# Shaping a minibinder for a bacterial ASCH domain protein

The target is a bacterial ASCH domain-containing protein, possibly just one domain of it. Its binding site spans helices, strands and loops, mixing hydrophobic side chains with many glutamates.

Target sequence: MENREPLKPLLLAFPGPVRDQLVEAVLRGEKVSTTGLLAEYEAEREELPPVGERSALIDSGGREVAVVELTEVRVLPLGSVDLRHALDEGEGYTSVAAWRTAHEAFWHSAEMREGLGDPTFTVDDDTMVVAERFRVVERLD

The starting design is a helical minibinder of 75 residues: MDDEEDEEEKRRRVRRELRRMYRKPFQHDPAAIEEIEEIFDRYGSLEEVFEELKERAEGDPYLMEEIEKIEREFQ

A model of the two together, with the target as the first chain:
């Protein structure tokens, strides 16, 4: 039985210091969440990722260093994102307000608005986001 | 539609595909998006854009393959 399809690569940032920081955060268990807009999935006609999906984390040298598994996918109002989720993004946020400010800057960018087909797109507490959680299930390094 | 308009539309589609690459599960990555936007702001032609993307992907055969796949789609 051909029982092992290659895992999809998980590419964080471009290779270099930013990827190194993010990969380290994942390997240390500091980064275990991420957040996207439901509207992005809808605009691209993409299904939400299934719980249990696995990927191979790729470091800056192009090496597979871990298997990462998606453990939770929630669609919830932006106003319901809590401190635990913001902390678990492993990017140094220490408050929901800081997390919110950074994400709003990204989501209100001209490029996001163009991708959504809405030049005045704005988020509010009722905007639906996709909160994803994951874990390292195997180290490969 | 004139040649300038066609080229602008092509650049917009390539930009969208590169950004889509970083919107998959686990991959909401503002740093990567900012690099893509910087490249498009700095370089006027898709040839230059792809040349710079490939330079930044040096050492990562997985990212290189994704960039080359997009490049082939728009040839």
């Amino acid at each position: 039985m051909e029982n092992r399809e290659p895992l999809k690569p998980l590419l964080l940032a471009f290779p270099g210091p930013v990827r190194d920081q993010l990969v380290e955060a994942v390997l240390r268990g500091e980064k275990v969440s991420t957040t996207g807009l439901l509207a992005e999935y809808e605009a691209e006609r993409e299904e939400l990722p299934p719980v249990g999906e696995r990927s191979a984390l790729i470091d800056s040298g192009g090496r597979e260093v871990a298997v990462v598994e998606l453990t939770e996918v929630r669609v919830l109002p932006l106003g319901s994102v809590d401190l635990r989720h913001a902390l678990d993004e492993g990017e140094g946020y220490t408050s929901v307000a800081a997390w919110r400010t950074a994400h709003e800057a990204f989501w209100h960018s001209a490029e996001m608005r163009e991708g959504l087909g809405d030049p005045t797109f704005t988020v509010d507490d009722d905007t639906m986001v996709v909160a994803e959680r994951f874990r390292v299930v195997e180290r490969l390094d | 539609m004139d040649d300038e308009e066609d080229e602008e539309e092509k650049r917009r589609r390539v930009r969208r595909e590169l950004r889509r690459m970083y919107r998959k599960p686990f991959q909401h990555d503002p740093a990567a998006i900012e690099e893509i936007e910087e490249i498009f702001d700095r370089y006027g032609s898709l040839e230059e854009v792809f040349e710079e993307l490939k330079e930044r992907a040096e050492g990562d055969p997985y990212l290189m393959e994704e960039i080359e796949k997009i490049e082939r789609e728009f040839q």

Each candidate makes one substitution in the incumbent, the best design so far. All structures and changes in binding here come from computation, not measurement.

## 1. Tyrosine in place of Pro25

Does tyrosine in place of Pro25 make a stronger binder than the starting design? No, the two are predicted to be about equivalent, so proline stays.

In this binder loop, proline rests against the target's Pro49, whereas tyrosine meets its Pro9 and Leu11. Binder Gln27 gains a hydrogen bond to the target while binder Tyr22 loses one, so gains and losses may cancel.

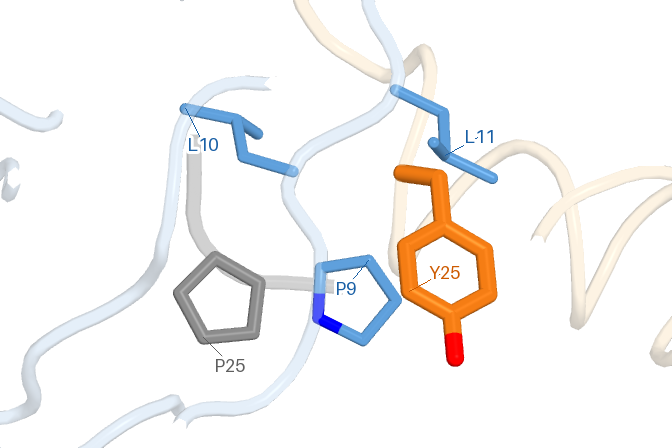
Tyrosine (orange) in place of Pro25 (gray), with the old binder laid onto the new pose and target Pro9, Leu10 and Leu11 in blue. Throughout, dashed lines are the polar contacts of just the one model drawn; the description keeps to bonds found in a majority of the models.

## 2. Glutamine in place of Glu35

Is glutamine in place of Glu35 an upgrade? Yes, a predicted upgrade, and it becomes the incumbent.

In the binder's second helix, either residue touches target Phe14, but glutamine also hydrogen-bonds to its backbone. An amide can donate a hydrogen bond where a charged carboxylate cannot, which plausibly explains the gain. Binder Gln27 and His28 also pick up hydrogen bonds.

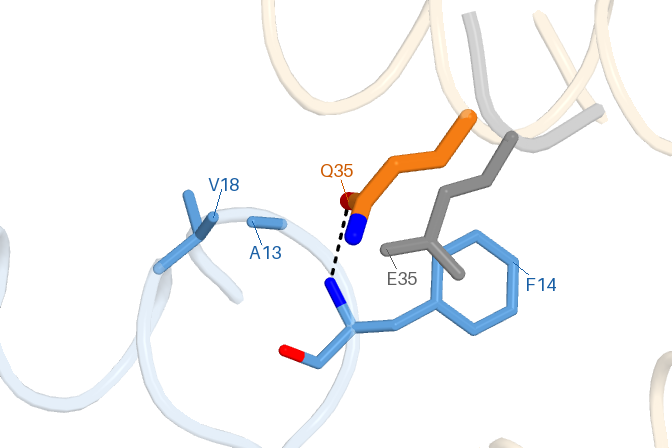
Glutamine in place of Glu35, with target Ala13, Phe14 and Val18.

## 3. Phenylalanine in place of Leu53

True or false: phenylalanine in place of Leu53 would outperform the incumbent? False, it is predicted to underperform badly, and leucine stays.

Both residues reach target Phe14 from the binder's third helix, but binder Arg23, Gln27 and His28 now lose contacts. The larger ring may nudge the binder out of position.

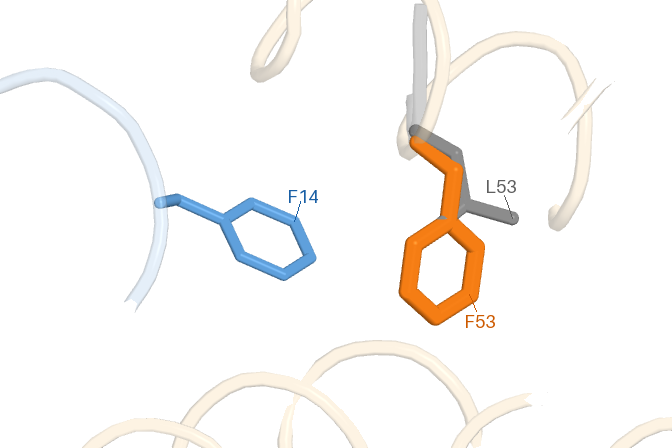
Phenylalanine in place of Leu53, with target Phe14.

## 4. Lysine in place of Gln35

Does lysine in place of Gln35 give a stronger binder? No, it is computed to be weaker, so glutamine remains.

Lysine still touches target Phe14 but misses the hydrogen bond to its backbone, and binder Phe26 loses its backbone bond to target Glu132. Lysine is also a donor, so glutamine's length and neutrality probably matter too.

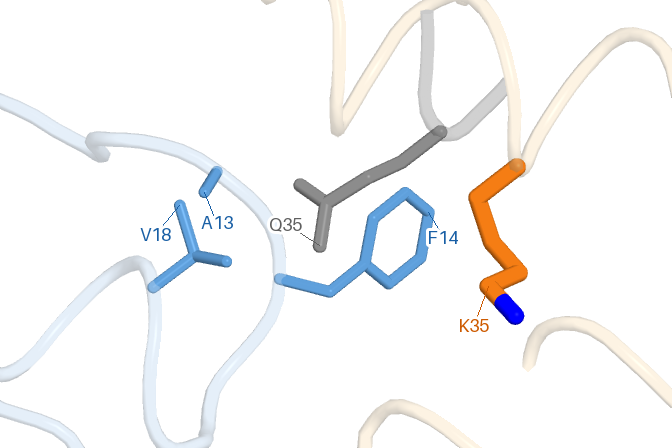
Lysine in place of Gln35, with target Ala13, Phe14 and Val18.

## 5. Lysine in place of Arg16

Is lysine in place of Arg16 an upgrade? No, the prediction is more of a sidegrade, and arginine is kept.

From the binder's first helix, arginine forms a salt bridge with target Glu44, while lysine finds no lasting partner. That bridge seems to contribute little here, as is common where water competes for charged groups.

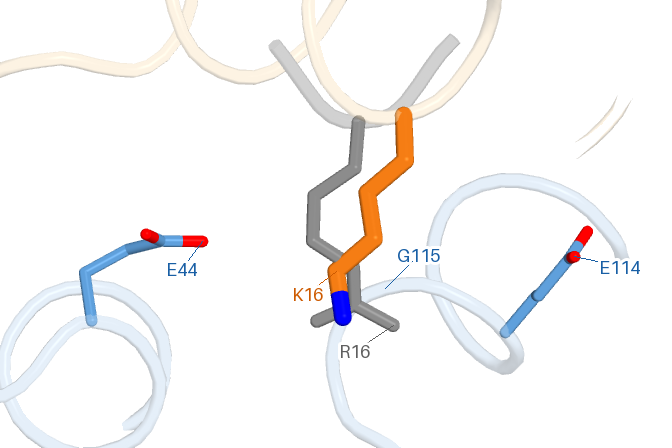
Lysine in place of Arg16, with target Glu44, Glu114 and Gly115.

## 6. Serine in place of Arg20

True or false: serine in place of Arg20 would outperform the incumbent? False, it is expected to underperform, and arginine stays.

One turn further along the same helix, arginine pairs with target Glu46. Short, neutral serine makes no stable contact, and binder Gln27 loses its hydrogen bond to the backbone of target Leu11. This salt bridge appears to matter more than its neighbor.

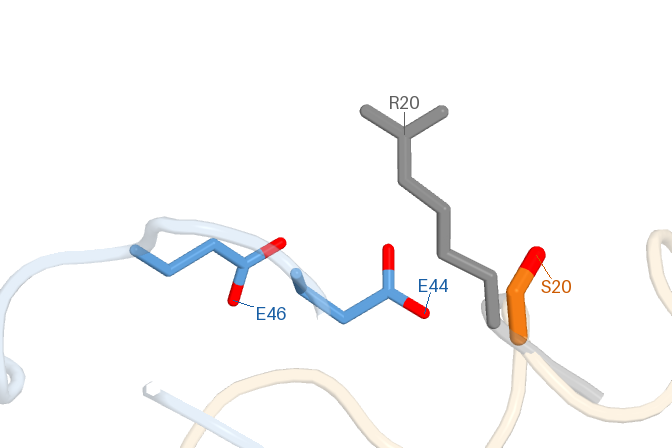
Serine in place of Arg20, with target Glu44 and Glu46.

## 7. Methionine in place of Pro30

Is the candidate with methionine in place of Pro30 a stronger binder? Yes, it is predicted to be stronger and takes over as incumbent.

At the start of the binder's second helix, proline reaches only target Phe106. Methionine extends to the target's Ala102 and His103 as well, and covering more of that helix with a nonpolar side chain is the likely benefit.

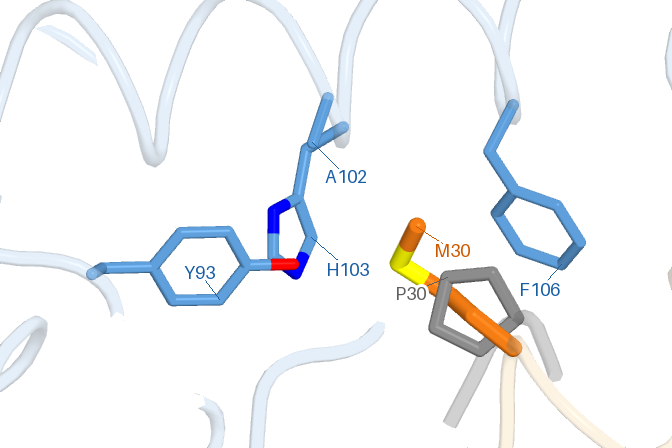
Methionine in place of Pro30, with target Tyr93, Ala102, His103 and Phe106.

## 8. Tryptophan in place of Gln35

Is tryptophan in place of Gln35 an upgrade? No, it is a steep predicted downgrade, so glutamine stays.

This candidate cannot be placed reliably on the target, leaving its contacts unknown. Perhaps the bulky indole does not fit where glutamine approaches the backbone of target Phe14.

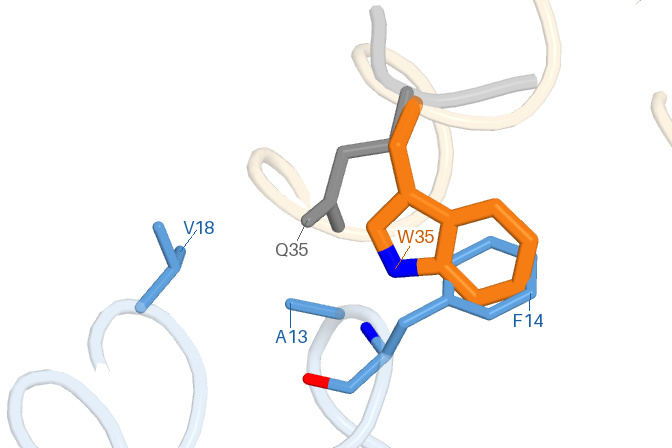
Tryptophan in place of Gln35, laid onto the earlier design's pose, with target Ala13, Phe14 and Val18.

## 9. Tryptophan in place of Met30

True or false: tryptophan in place of Met30 would outperform the incumbent? False, it underperforms in the prediction and is set aside.

Like methionine, tryptophan lies against target Ala102, His103 and Phe106. Elsewhere, binder Arg23 loses its salt bridge to target Glu40, suggesting that making room for the large ring disturbs other parts of the interface.

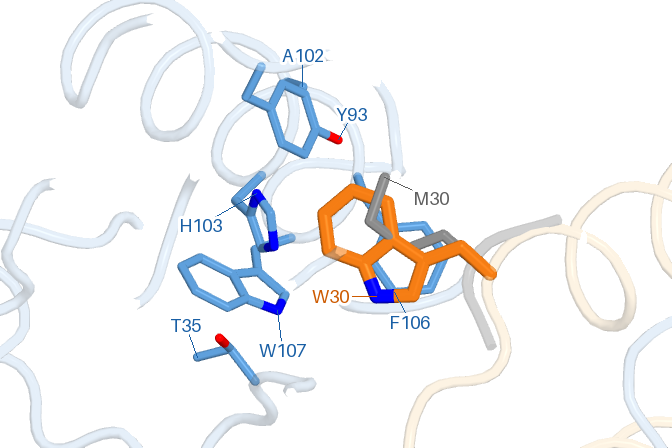
Tryptophan in place of Met30, with target residues including Ala102, His103, Phe106 and Trp107.

## 10. Isoleucine in place of Met30

Does isoleucine in place of Met30 make a stronger binder? Yes, it is computed to be stronger and is carried forward.

Isoleucine keeps target His103 and Phe106 but no longer reaches Ala102. Binder Arg23 gains contact with target Tyr41, and binder Phe26 trades target Ser55 for Pro49. A compact, branched side chain may fit more snugly, with less flexibility to lose on binding.

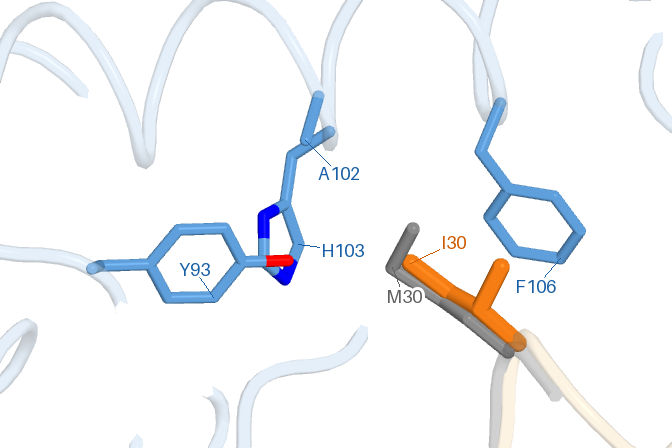
Isoleucine in place of Met30, with target Tyr93, Ala102, His103 and Phe106.

## 11. Leucine in place of Phe26

Is leucine in place of Phe26 an upgrade? No, a predicted downgrade, and phenylalanine remains.

This binder loop residue occupies a hydrophobic patch formed by target Pro49, Val68, Leu70 and Phe134. Leucine lets go of Pro49 and Val68, though it gains target Leu10 and a backbone hydrogen bond to target Glu132. The broad aromatic ring probably fills the patch better.

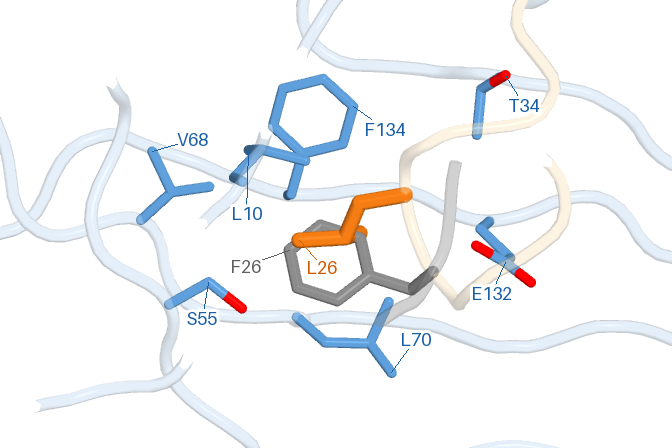
Leucine in place of Phe26, with target residues including Leu10, Val68, Leu70, Glu132 and Phe134.

## 12. Glycine in place of Ala32

True or false: glycine in place of Ala32 would outperform the incumbent? False, the two are expected to roughly tie, so alanine stays.

Either residue, in the binder's second helix, only grazes target Ala13 and Phe14, so the methyl group seems to add little. Binder Arg15, Arg16 and Arg23 lose contacts without evident cost.

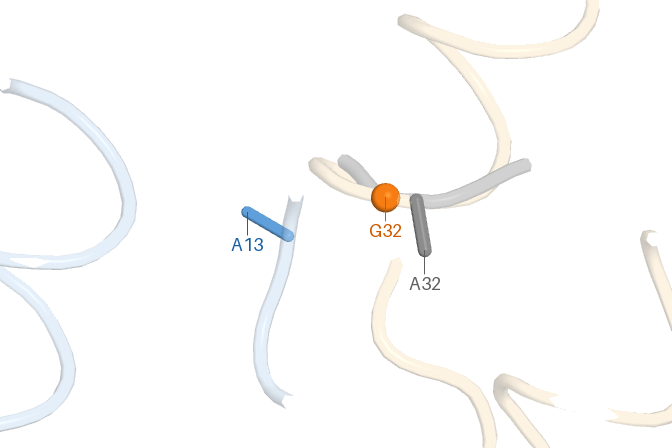
Glycine in place of Ala32, with target Ala13.

## 13. Proline in place of Asp29

Does proline in place of Asp29 give a stronger binder? Yes, it is predicted to be stronger and becomes the incumbent.

In the loop just before the binder's second helix, aspartate touches target Leu12 and hydrogen-bonds to the backbone of target Ala13. Proline instead meets target Leu22 and Lys31, while binder Gln27 gains a backbone hydrogen bond to target Thr34. Nonpolar contact and a stiffer loop may outweigh the polar contacts lost here and at binder Arg15 and Tyr22.

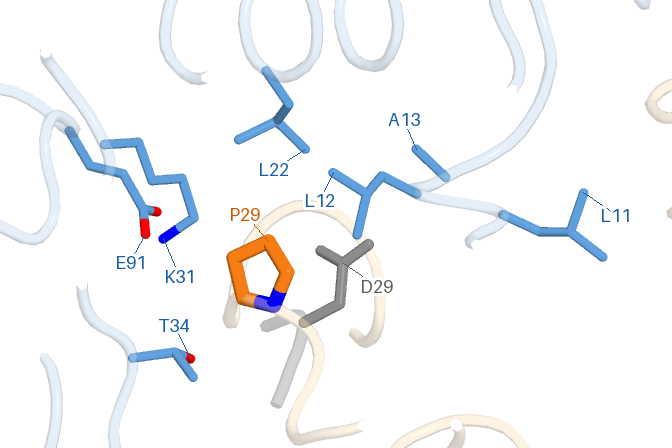
Proline in place of Asp29, with target residues including Leu12, Ala13, Leu22, Lys31 and Thr34.

## 14. Methionine in place of Ile30

With proline now next door, is methionine in place of Ile30 an upgrade? No, it is a computed downgrade, and isoleucine is retained.

Methionine again reaches target Ala102, and binder Arg15 regains a salt bridge with target Glu114. These added contacts do not explain the decline, but the preference for isoleucine holds in both settings.

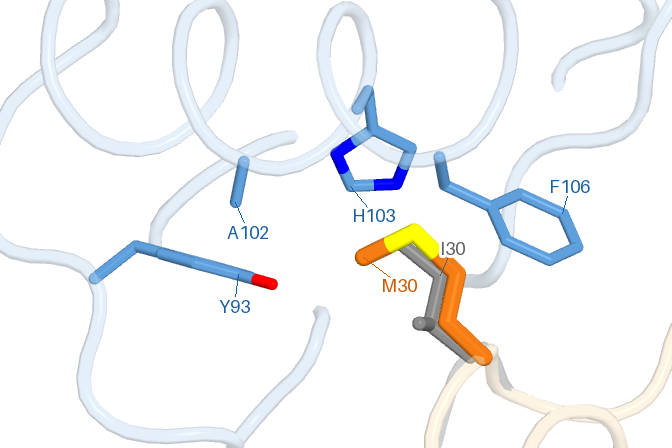
Methionine in place of Ile30, with target Tyr93, Ala102, His103 and Phe106.

## 15. Tyrosine in place of Arg16

True or false: tyrosine in place of Arg16 would outperform the incumbent? False, it is predicted to fall far short, so arginine stays.

Tyrosine exchanges the salt bridge to target Glu44 for a hydrogen bond and also touches target Gly115. Lysine lost that bridge harmlessly in an earlier incumbent, so the likelier problem is the ring's bulk or the missing positive charge near an acidic surface.

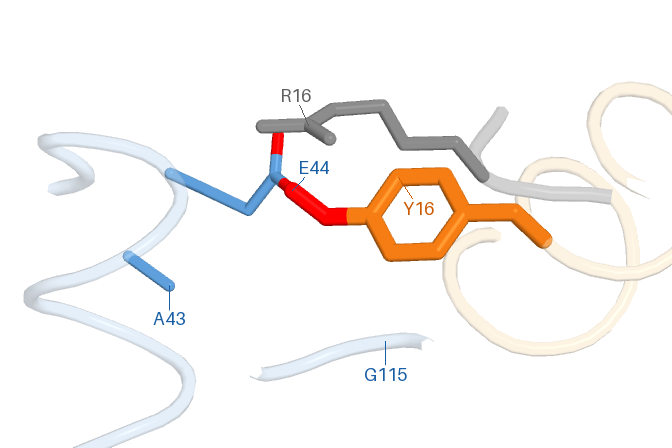
Tyrosine in place of Arg16, with target Ala43, Glu44 and Gly115.

## 16. Glutamine in place of Glu37

Does glutamine in place of Glu37 make a stronger binder? No, it is computed to be far weaker, and glutamate remains.

In the binder's second helix, glutamate sits close to the similarly charged target Glu111. Glutamine keeps the contact without the repulsion, and binder Arg19 gains a salt bridge to the same residue. Those changes look favorable, so the contacts leave this result unexplained.

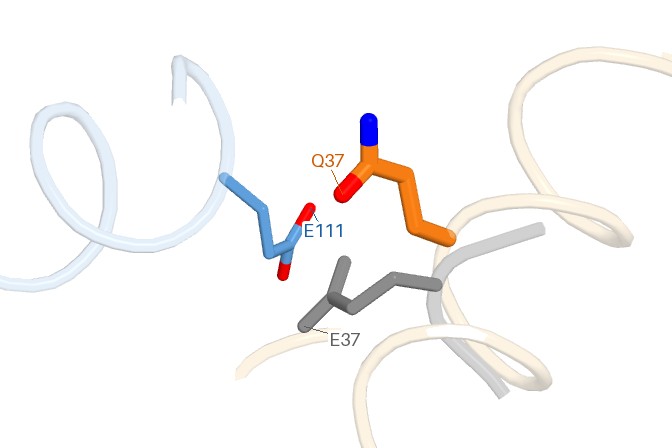
Glutamine in place of Glu37, with target Glu111.

## 17. Tyrosine in place of Arg19

Is tyrosine in place of the binder's Arg19 an upgrade? No, a large predicted downgrade, and the incumbent stands.

From the first helix, arginine hydrogen-bonds to the backbone of target Glu111 and forms a salt bridge with target Glu114. Tyrosine merely leans against Glu111, and binder Arg23 and Pro25 lose contacts too. Gains at binder Arg15 and Tyr22 apparently cannot replace the charged anchor.

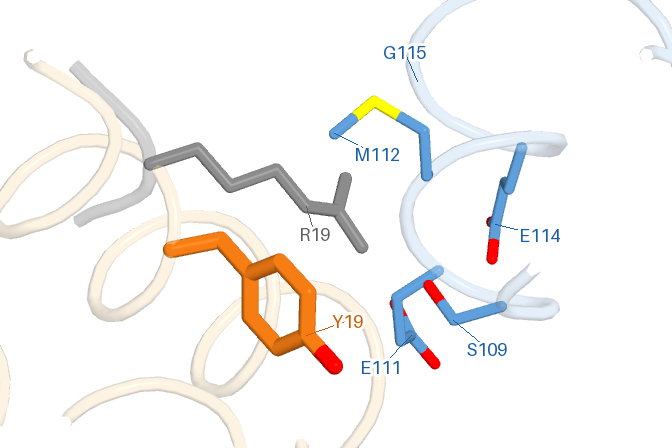
Tyrosine in place of Arg19, with target residues including Glu111, Met112 and Glu114.

## The resulting design

The best design is candidate 13, which carries Gln35, Ile30 and Pro29 and is predicted to bind far better than the starting design.

Final sequence: MDDEEDEEEKRRRVRRELRRMYRKPFQHPIAAIEQIEEIFDRYGSLEEVFEELKERAEGDPYLMEEIEKIEREFQ

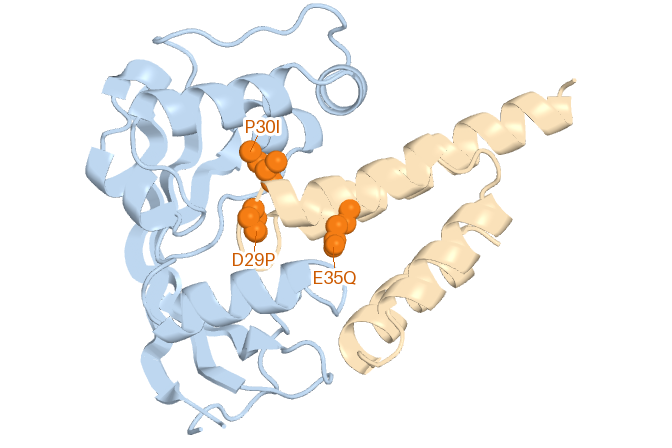
The whole final complex, with the target pale blue, the binder pale orange and the side chains that differ from the start as orange spheres.

## What this target wants from a binder

The predictions favor hydrophobic side chains matched to the space available. Binder position 26 prefers phenylalanine to leucine against target Val68, Leu70 and Phe134, while position 30 prefers compact isoleucine against target His103 and Phe106. Binder Ile36, Ile39, Leu53 and Leu63 surround target Phe14, though of these only Leu53 is tested.

They also favor glutamine at binder position 35, bonding to the backbone of target Phe14, and proline at 29, beside target Leu22 and Lys31. The binder's first helix does best facing the target's glutamates with positive charge: arginine at 19 and 20, and arginine or lysine at 16.

The computed results argue against aromatic replacements at binder positions 16, 19, 30, 35 and 53, lysine at 35 and serine at 20. They also favor keeping binder Glu37 over glutamine, however awkward its charge looks beside target Glu111.